Minibinder variants against the copper-sensing transcriptional repressor CsoR

Target, bacterial CsoR: MQAEEHDILKRLNYIEGHIAGIRKMVKEDKYCVDILRQTYAVRKAIEKLEIAILSEHLQLCVVEGIKEGREEAVINELLQLYNIAGNK

Starting binder: GLKAKAAELRAEVAKLKAAEPTDGFSKLYIMYSEIFLELNETMDTEEIQRRFNAAIREVEEEVDRDEQEVAEEQAQDIAKKTGVPPHNN

Co-folded model of the target and the binder:
Amino acid sequence: MQAEEHDILKRLNYIEGHIAGIRKMVKEDKYCVDILRQTYAVRKAIEKLEIAILSEHLQLCVVEGIKEGREEAVINELLQLYNIAGNK
Amino acid sequence: GLKAKAAELRAEVAKLKAAEPTDGFSKLYIMYSEIFLELNETMDTEEIQRRFNAAIREVEEEVDRDEQEVAEEQAQDIAKKTGVPPHNN
């Protein structure tokens, strides 16, 4: 649990540093295509972060929910996640 | 009840699948929801875990392939515009 949380924080730190680099490129008036390539890389890093979060937390909650007879609560969590997925 | 909630989840997942999402979060969400709906009554948590782990690997590999394909297209576009081949090691 804590080791998995540290991995998510490492991914966030990478994203924060990358965005700071993009801000610097904008301030230095760098070529716009180069800036856009960097924003694409940030979007992929965010997608990988989302996968890590979903994998670490939902997987444990689903398995534990089944073992403890809390399947309705698991379904409710999955329905809440649908709202996030459907908004992309 | 549980059956009514499961039917609601099936309907929402089917709508999302019909939209054919391309992002890894949505793909993984669909796969998790389908695995849960198929196997939750079996109480076979080891099989559920194996199926979850396989789904994670599949989606991660797809995201990595998409990222590599865009990088290769960008390198080719640069070479075409400048007449200078992409940098190689």

However plausible they look, the structures and binding effects described here are computed, and none has been measured.

1. Problem: Classify the predicted effect of the binder mutation F52M on binding as increased, decreased or unchanged. Solution: Essentially unchanged. F52, in the binder's third helix, rests against target Q59 and V62, and methionine reaches both, so a flexible hydrophobic side chain can apparently stand in for the ring. Elsewhere, binder D77 gains a salt bridge to target R37. The starting design remains the reference, the best design so far and the parent of the next candidate.

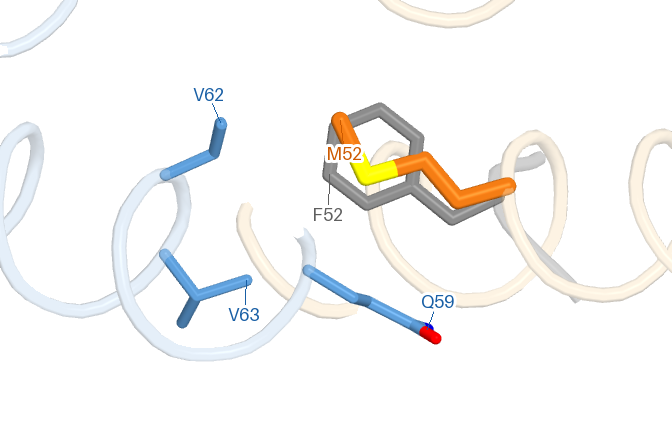
F52M beside target Q59, V62 and V63, with the old side chain gray, the new one orange and target residues blue. Throughout, dashed lines are the polar contacts of just the one model drawn; only those that persist from model to model count as bonds in the text.

2. Problem: Compare F25M+I48K+V63L with the reference: which is expected to bind more tightly? Solution: The reference, which is kept. Its F25, in helix 2, lies against target E50, L54, I84, A85 and K88. In helix 3, binder I48 grazes target I66, and binder V63 meets target E47 and K48. The candidate cannot be placed reliably on the target, so its contacts are unknown. Losing the well-surrounded ring may be costly, but no single mutation can be blamed.

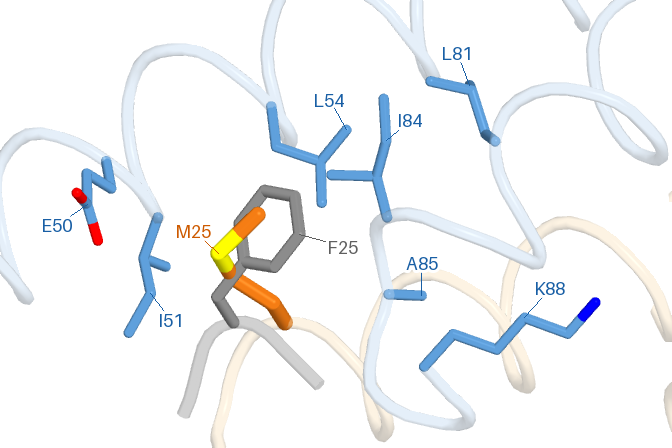
F25M among target E50, L54, I84, A85 and K88.

3. Problem: Predict the direction in which D23N+S26Y+F52K shifts affinity. Solution: Downward; modelled affinity drops steeply, and the candidate is set aside. In the reference, loop residue D23 only brushes target E47 and K88, S26 in helix 2 brushes target A85 and K88, and F52 contacts target Q59 and V62. No dependable complex emerges for the candidate. A bulky tyrosine might crowd the interface, and lysine would bring a charge beside hydrophobic V62, but these effects cannot be separated.

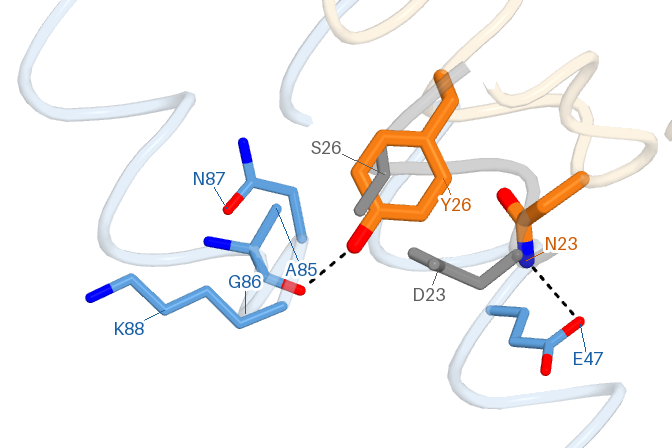
S26Y and D23N near target E47 and the stretch from A85 to K88.

4. Problem: Is predicted binding better after E8V, or not? Solution: Not better; about the same, so E8 stays. In binder helix 1, glutamate and valine both touch target L79. Binder K5 gains a salt bridge to target E72 and packing with N76, while binder Y32 and F36 lose touch with target L54 and V62, respectively. Valine looks a natural partner for leucine, but the carbon stem of glutamate may already serve.

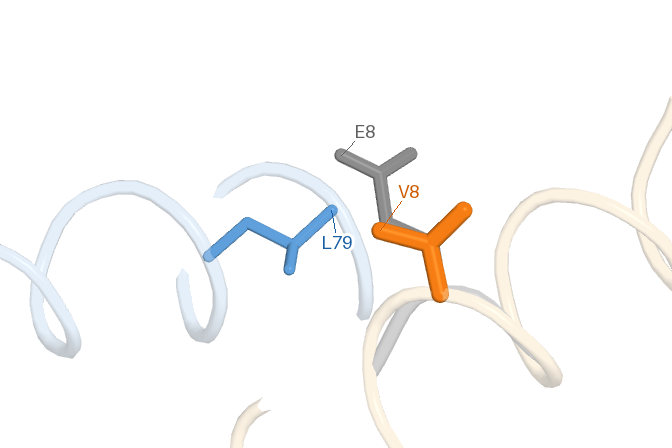
E8V next to target L79.

5. Problem: Would D66L make a stronger or a weaker candidate for binding? Solution: Weaker, by prediction, and it is not kept. D66, in binder helix 3, has only glancing contact with target Y40 and K44, and leucine just reaches K44. Binder F36, N40 and T45 lose packing with target V62, I66 and V63, respectively, although binder D77 gains a salt bridge to target R37. A plausible cost is replacing a negative charge near lysine with a hydrophobic group that has little to bury against.

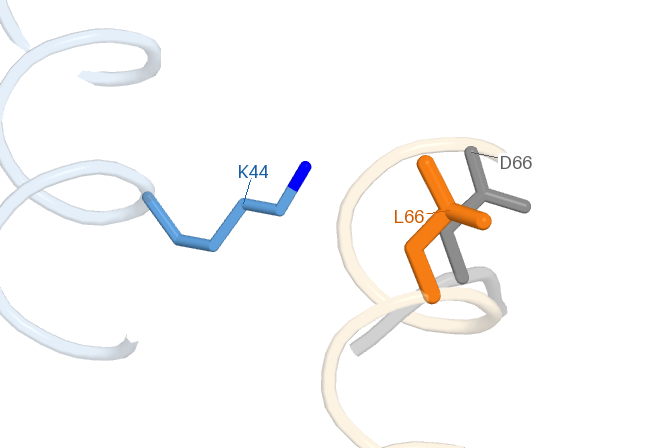
D66L and target K44.

6. Problem: Is computed binding increased, decreased or unchanged by F36Y? Solution: Unchanged, or nearly so. F36, in binder helix 2, nestles among target V62, I66, E71, V74, I75 and L78. Tyrosine keeps these partners except E71, while binder K5 shifts its packing from target I75 to N76. The aromatic ring seems to be what this largely hydrophobic patch uses, with no evident benefit from a hydroxyl. F36 is retained.

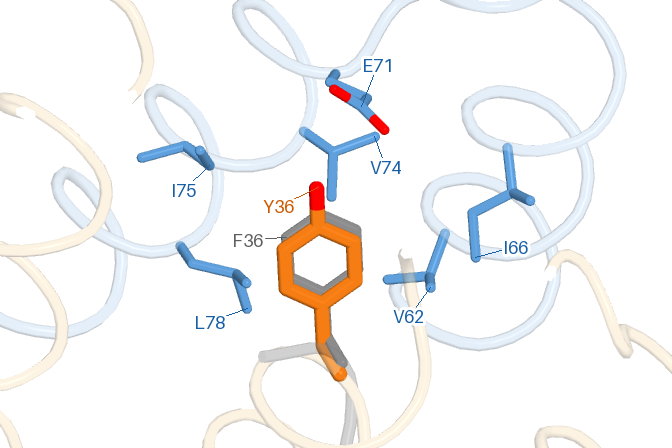
F36Y amid target V62, I66, E71, V74, I75 and L78.

7. Problem: Between the Q74W candidate and the reference, which is predicted to bind more tightly? Solution: Neither; they look equivalent. Q74, in binder helix 3, touches and hydrogen-bonds to target R37. Tryptophan gives up that bond but spreads across target L36, R37 and Y40, and the backbone of binder D66 gains a hydrogen bond to target Y40. These gains may simply offset the lost bond. Q74 stays.

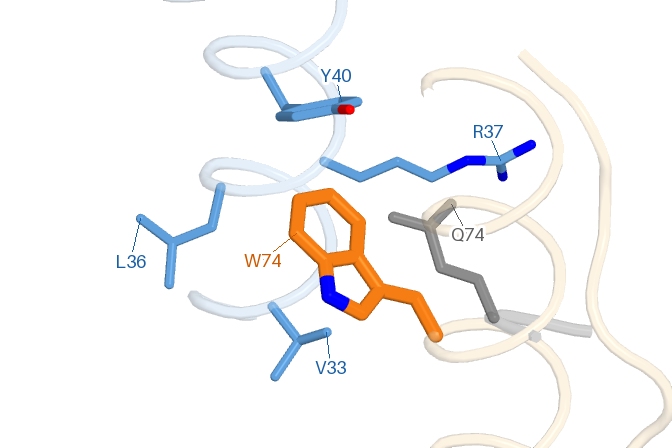
Q74W with target V33, L36, R37 and Y40.

8. Problem: In which direction is Y29L expected to shift affinity? Solution: Upward; predicted affinity rises greatly. Y29, in binder helix 2, contacts target L78, L81, Y82 and A85 and hydrogen-bonds to the L78 backbone. Leucine touches only L81 and Y82, but its neighbors adjust. Target Y82 trades a hydrogen bond with binder E12 for one with S33 and gains packing from binder L9. Binder F25 reaches target L81, though binder Y32 loses target L54. The smaller side chain probably lets the surrounding surfaces fit together better. This candidate becomes the reference.

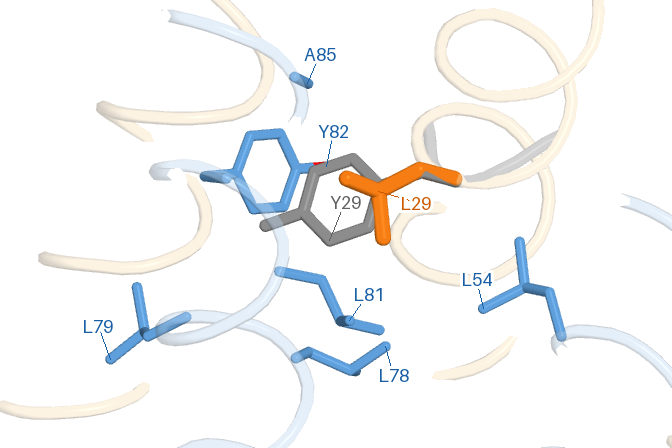
Y29L facing target L78, L81, Y82 and A85.

9. Problem: Is modelled binding better after K81R, or not? Solution: Better, yes. At this helix 3 position, lysine and arginine both lean on target Y31 and form a salt bridge with target D34, and arginine also comes near the like charge of target R37. These local contacts do not readily explain the gain. Farther off, binder Y32 regains target L54 and hydrogen-bonds to S55, which may contribute, although binder F36 loses target L78. The reference now carries Y29L+K81R.

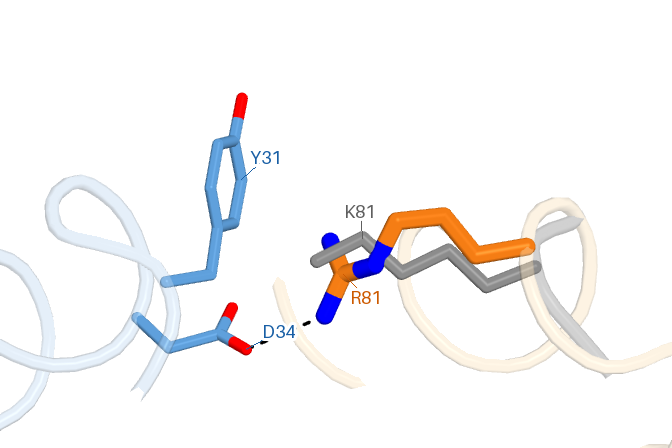
K81R beside target Y31 and D34.

10. Problem: Would G24S+L29F+R81E be a stronger or a weaker candidate? Solution: Much weaker, the prediction suggests, so the reference stands. In binder helix 2, G24 hydrogen-bonds through its backbone to target E47; serine also bonds to E47 and adds contact with I51. Binder F29 adds target L78 and A85 to leucine's partners, while binder L9 loses target Y82. Binder E81 hydrogen-bonds to target Y31 but forfeits the salt bridge to D34. An acid near that aspartate and renewed bulk at position 29 are both plausible causes, though their shares are unknown.

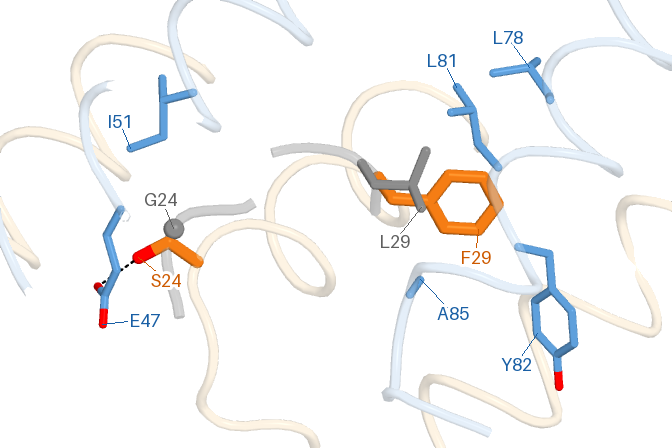
L29F and G24S with target E47, I51, L78, L81, Y82 and A85.

11. Problem: Classify the expected effect of D66E on binding: increased, decreased or unchanged? Solution: Effectively unchanged. In the current reference, binder D66 lies against target K44 and forms a salt bridge with it. Glutamate preserves both interactions but approaches the negative charge of target E47, and binder V63 loses contact with that residue. Either acid seems to suit this spot, consistent with leucine's poorer showing earlier. The mutation is not adopted here.

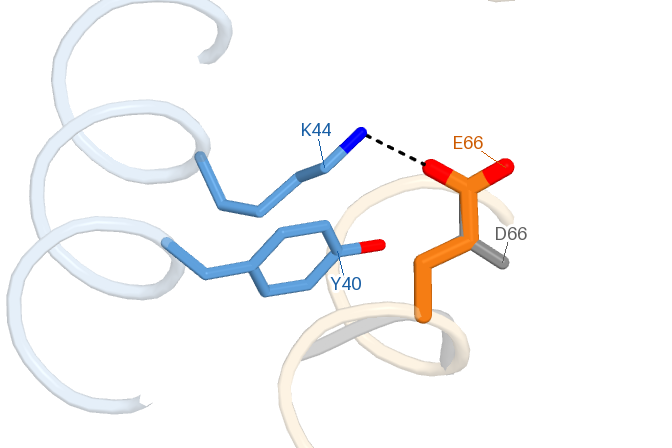
D66E near target Y40 and K44.

12. Problem: Compare E60D with the reference: which binds more tightly in the prediction? Solution: Neither; they come out about level. E60, in binder helix 3, rests on target I51, whereas the shorter aspartate contacts target K48 and forms a salt bridge there. Binder E67 meanwhile loses its own bridge to K48, so the lysine appears merely to exchange partners. E60 is kept.

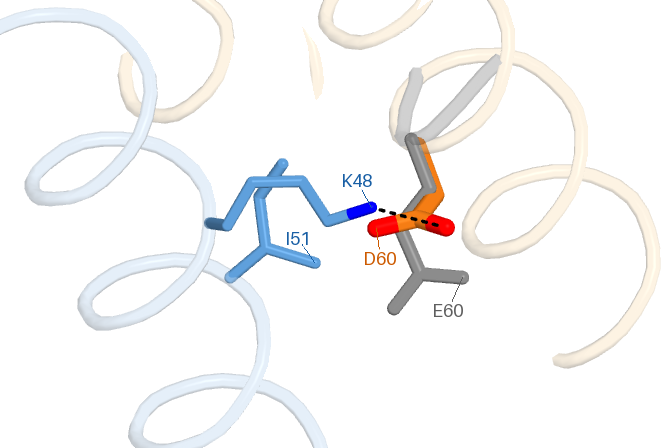
E60D alongside target K48 and I51.

13. Problem: Predict which way E67A moves affinity. Solution: Neither way; computed affinity stays about the same. E67, in binder helix 3, touches target A41 and K44 and forms a salt bridge with K48. Alanine retains only the K44 contact. The bridge seems dispensable, perhaps because ion pairs near solvent often yield little once the cost of shedding water is paid. The reference does not change.

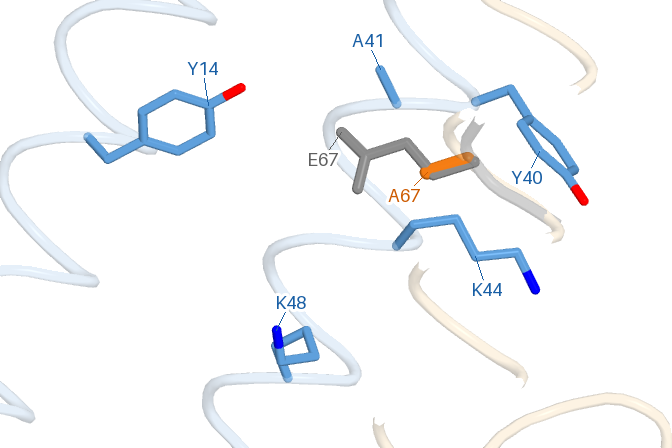
E67A with target Y40, A41, K44 and K48.

14. Problem: Is binding expected to be better after G24A, or not? Solution: Not better; about equal. Glycine's backbone hydrogen bond from binder helix 2 to target E47 gives way to alanine's packing against target E47 and I51, and binder E67 loses touch with target A41. There appears to be room for a methyl group, but no net reward for it. G24 stays.

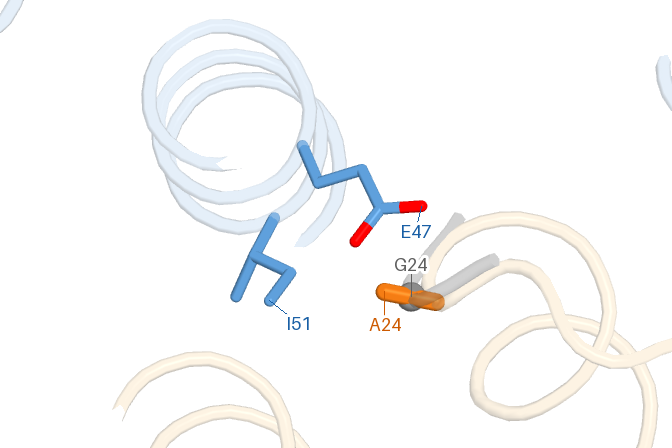
G24A next to target E47 and I51.

15. Problem: Would L29F alone give a stronger or a weaker candidate? Solution: Weaker, as modelled, so L29 remains. Phenylalanine keeps leucine's contacts with target L81 and Y82 and adds L78. However, binder L9 loses target Y82 and binder F25 loses target L81, both contacts that arrived with Y29L. Since tyrosine and phenylalanine each fare worse than leucine, ring bulk is a likelier problem than tyrosine's hydroxyl.

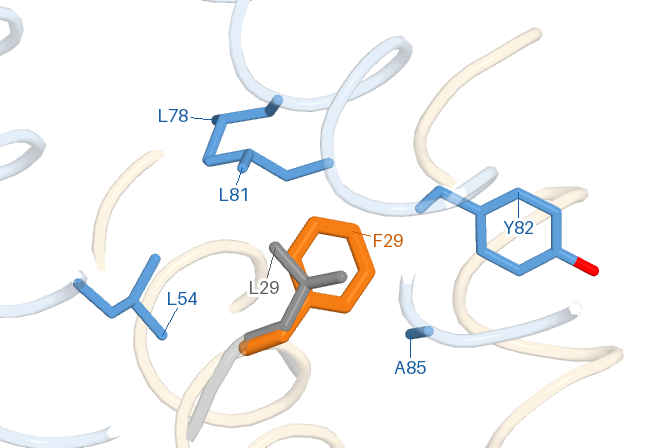
L29F among target L54, L78, L81, Y82 and A85.

16. Problem: Classify the predicted effect of I56T+D66E+E67A on binding as increased, decreased or unchanged. Solution: Increased. All three lie in binder helix 3. I56 sits against target S55, whereas threonine only skims I51 and S55. Binder E66 keeps the salt bridge to target K44 while nearing E47, and binder A67 retains target K44 but gives up A41 and the K48 bridge. Elsewhere, binder F36, F52 and D64 gain packing with target L78, L58 and K48, respectively, while binder N40 and T45 lose target I66 and K67. The helix may be settling differently. D66E and E67A were each neutral alone, but I56T was never isolated, so credit belongs to the combination, which becomes the reference.

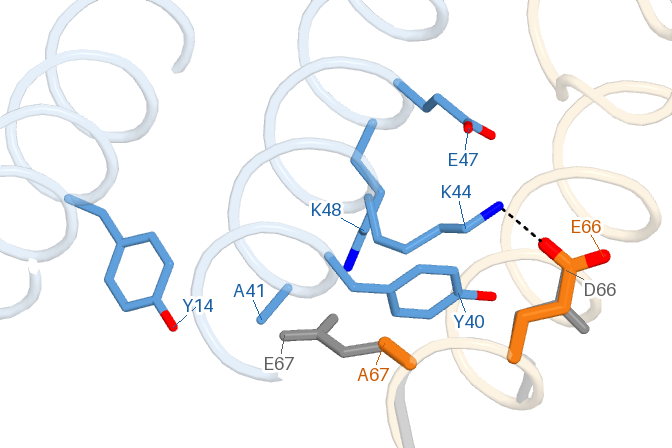
E67A and D66E near target Y40, A41, K44, E47 and K48.

The best design overall carries Y29L+I56T+D66E+E67A+K81R and is predicted to bind far better than the starting design.

Final binder: GLKAKAAELRAEVAKLKAAEPTDGFSKLLIMYSEIFLELNETMDTEEIQRRFNAATREVEEEVDREAQEVAEEQAQDIAKRTGVPPHNN

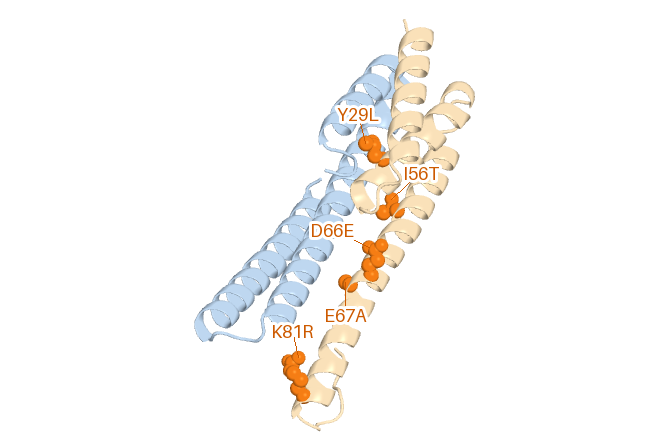
The whole final complex, with the target pale blue, the binder pale orange and side chains that differ from the start as orange spheres.

The predictions favor a binder that covers CsoR's hydrophobic helical surfaces with closely fitting side chains. Binder L9 and L16 cover the target stretch from I75 to A85, binder F25, L28 and Y32 gather around target L54, and binder F36 and F52 share target V62. Position 29 gives the clearest lesson: leucine is preferred against target L81 and Y82, even though aromatic rings touch more of the target. Binder position 36 accepts phenylalanine or tyrosine, position 52 phenylalanine or methionine, and position 24 glycine or alanine.

Along binder helix 3, the predictions favor arginine at 81 opposite target D34 and an acid at 66 opposite target K44, with T56, E66 and A67 helpful as a set. Binder positions 60, 67 and 74 tolerate the single mutations tried. The clearest things to avoid are an aromatic ring at 29 and leucine in place of the acid at 66. An acid at 81, lysine at 52, a bulky residue at 26 and loss of the F25 ring are also suspect, although each was seen only alongside other mutations.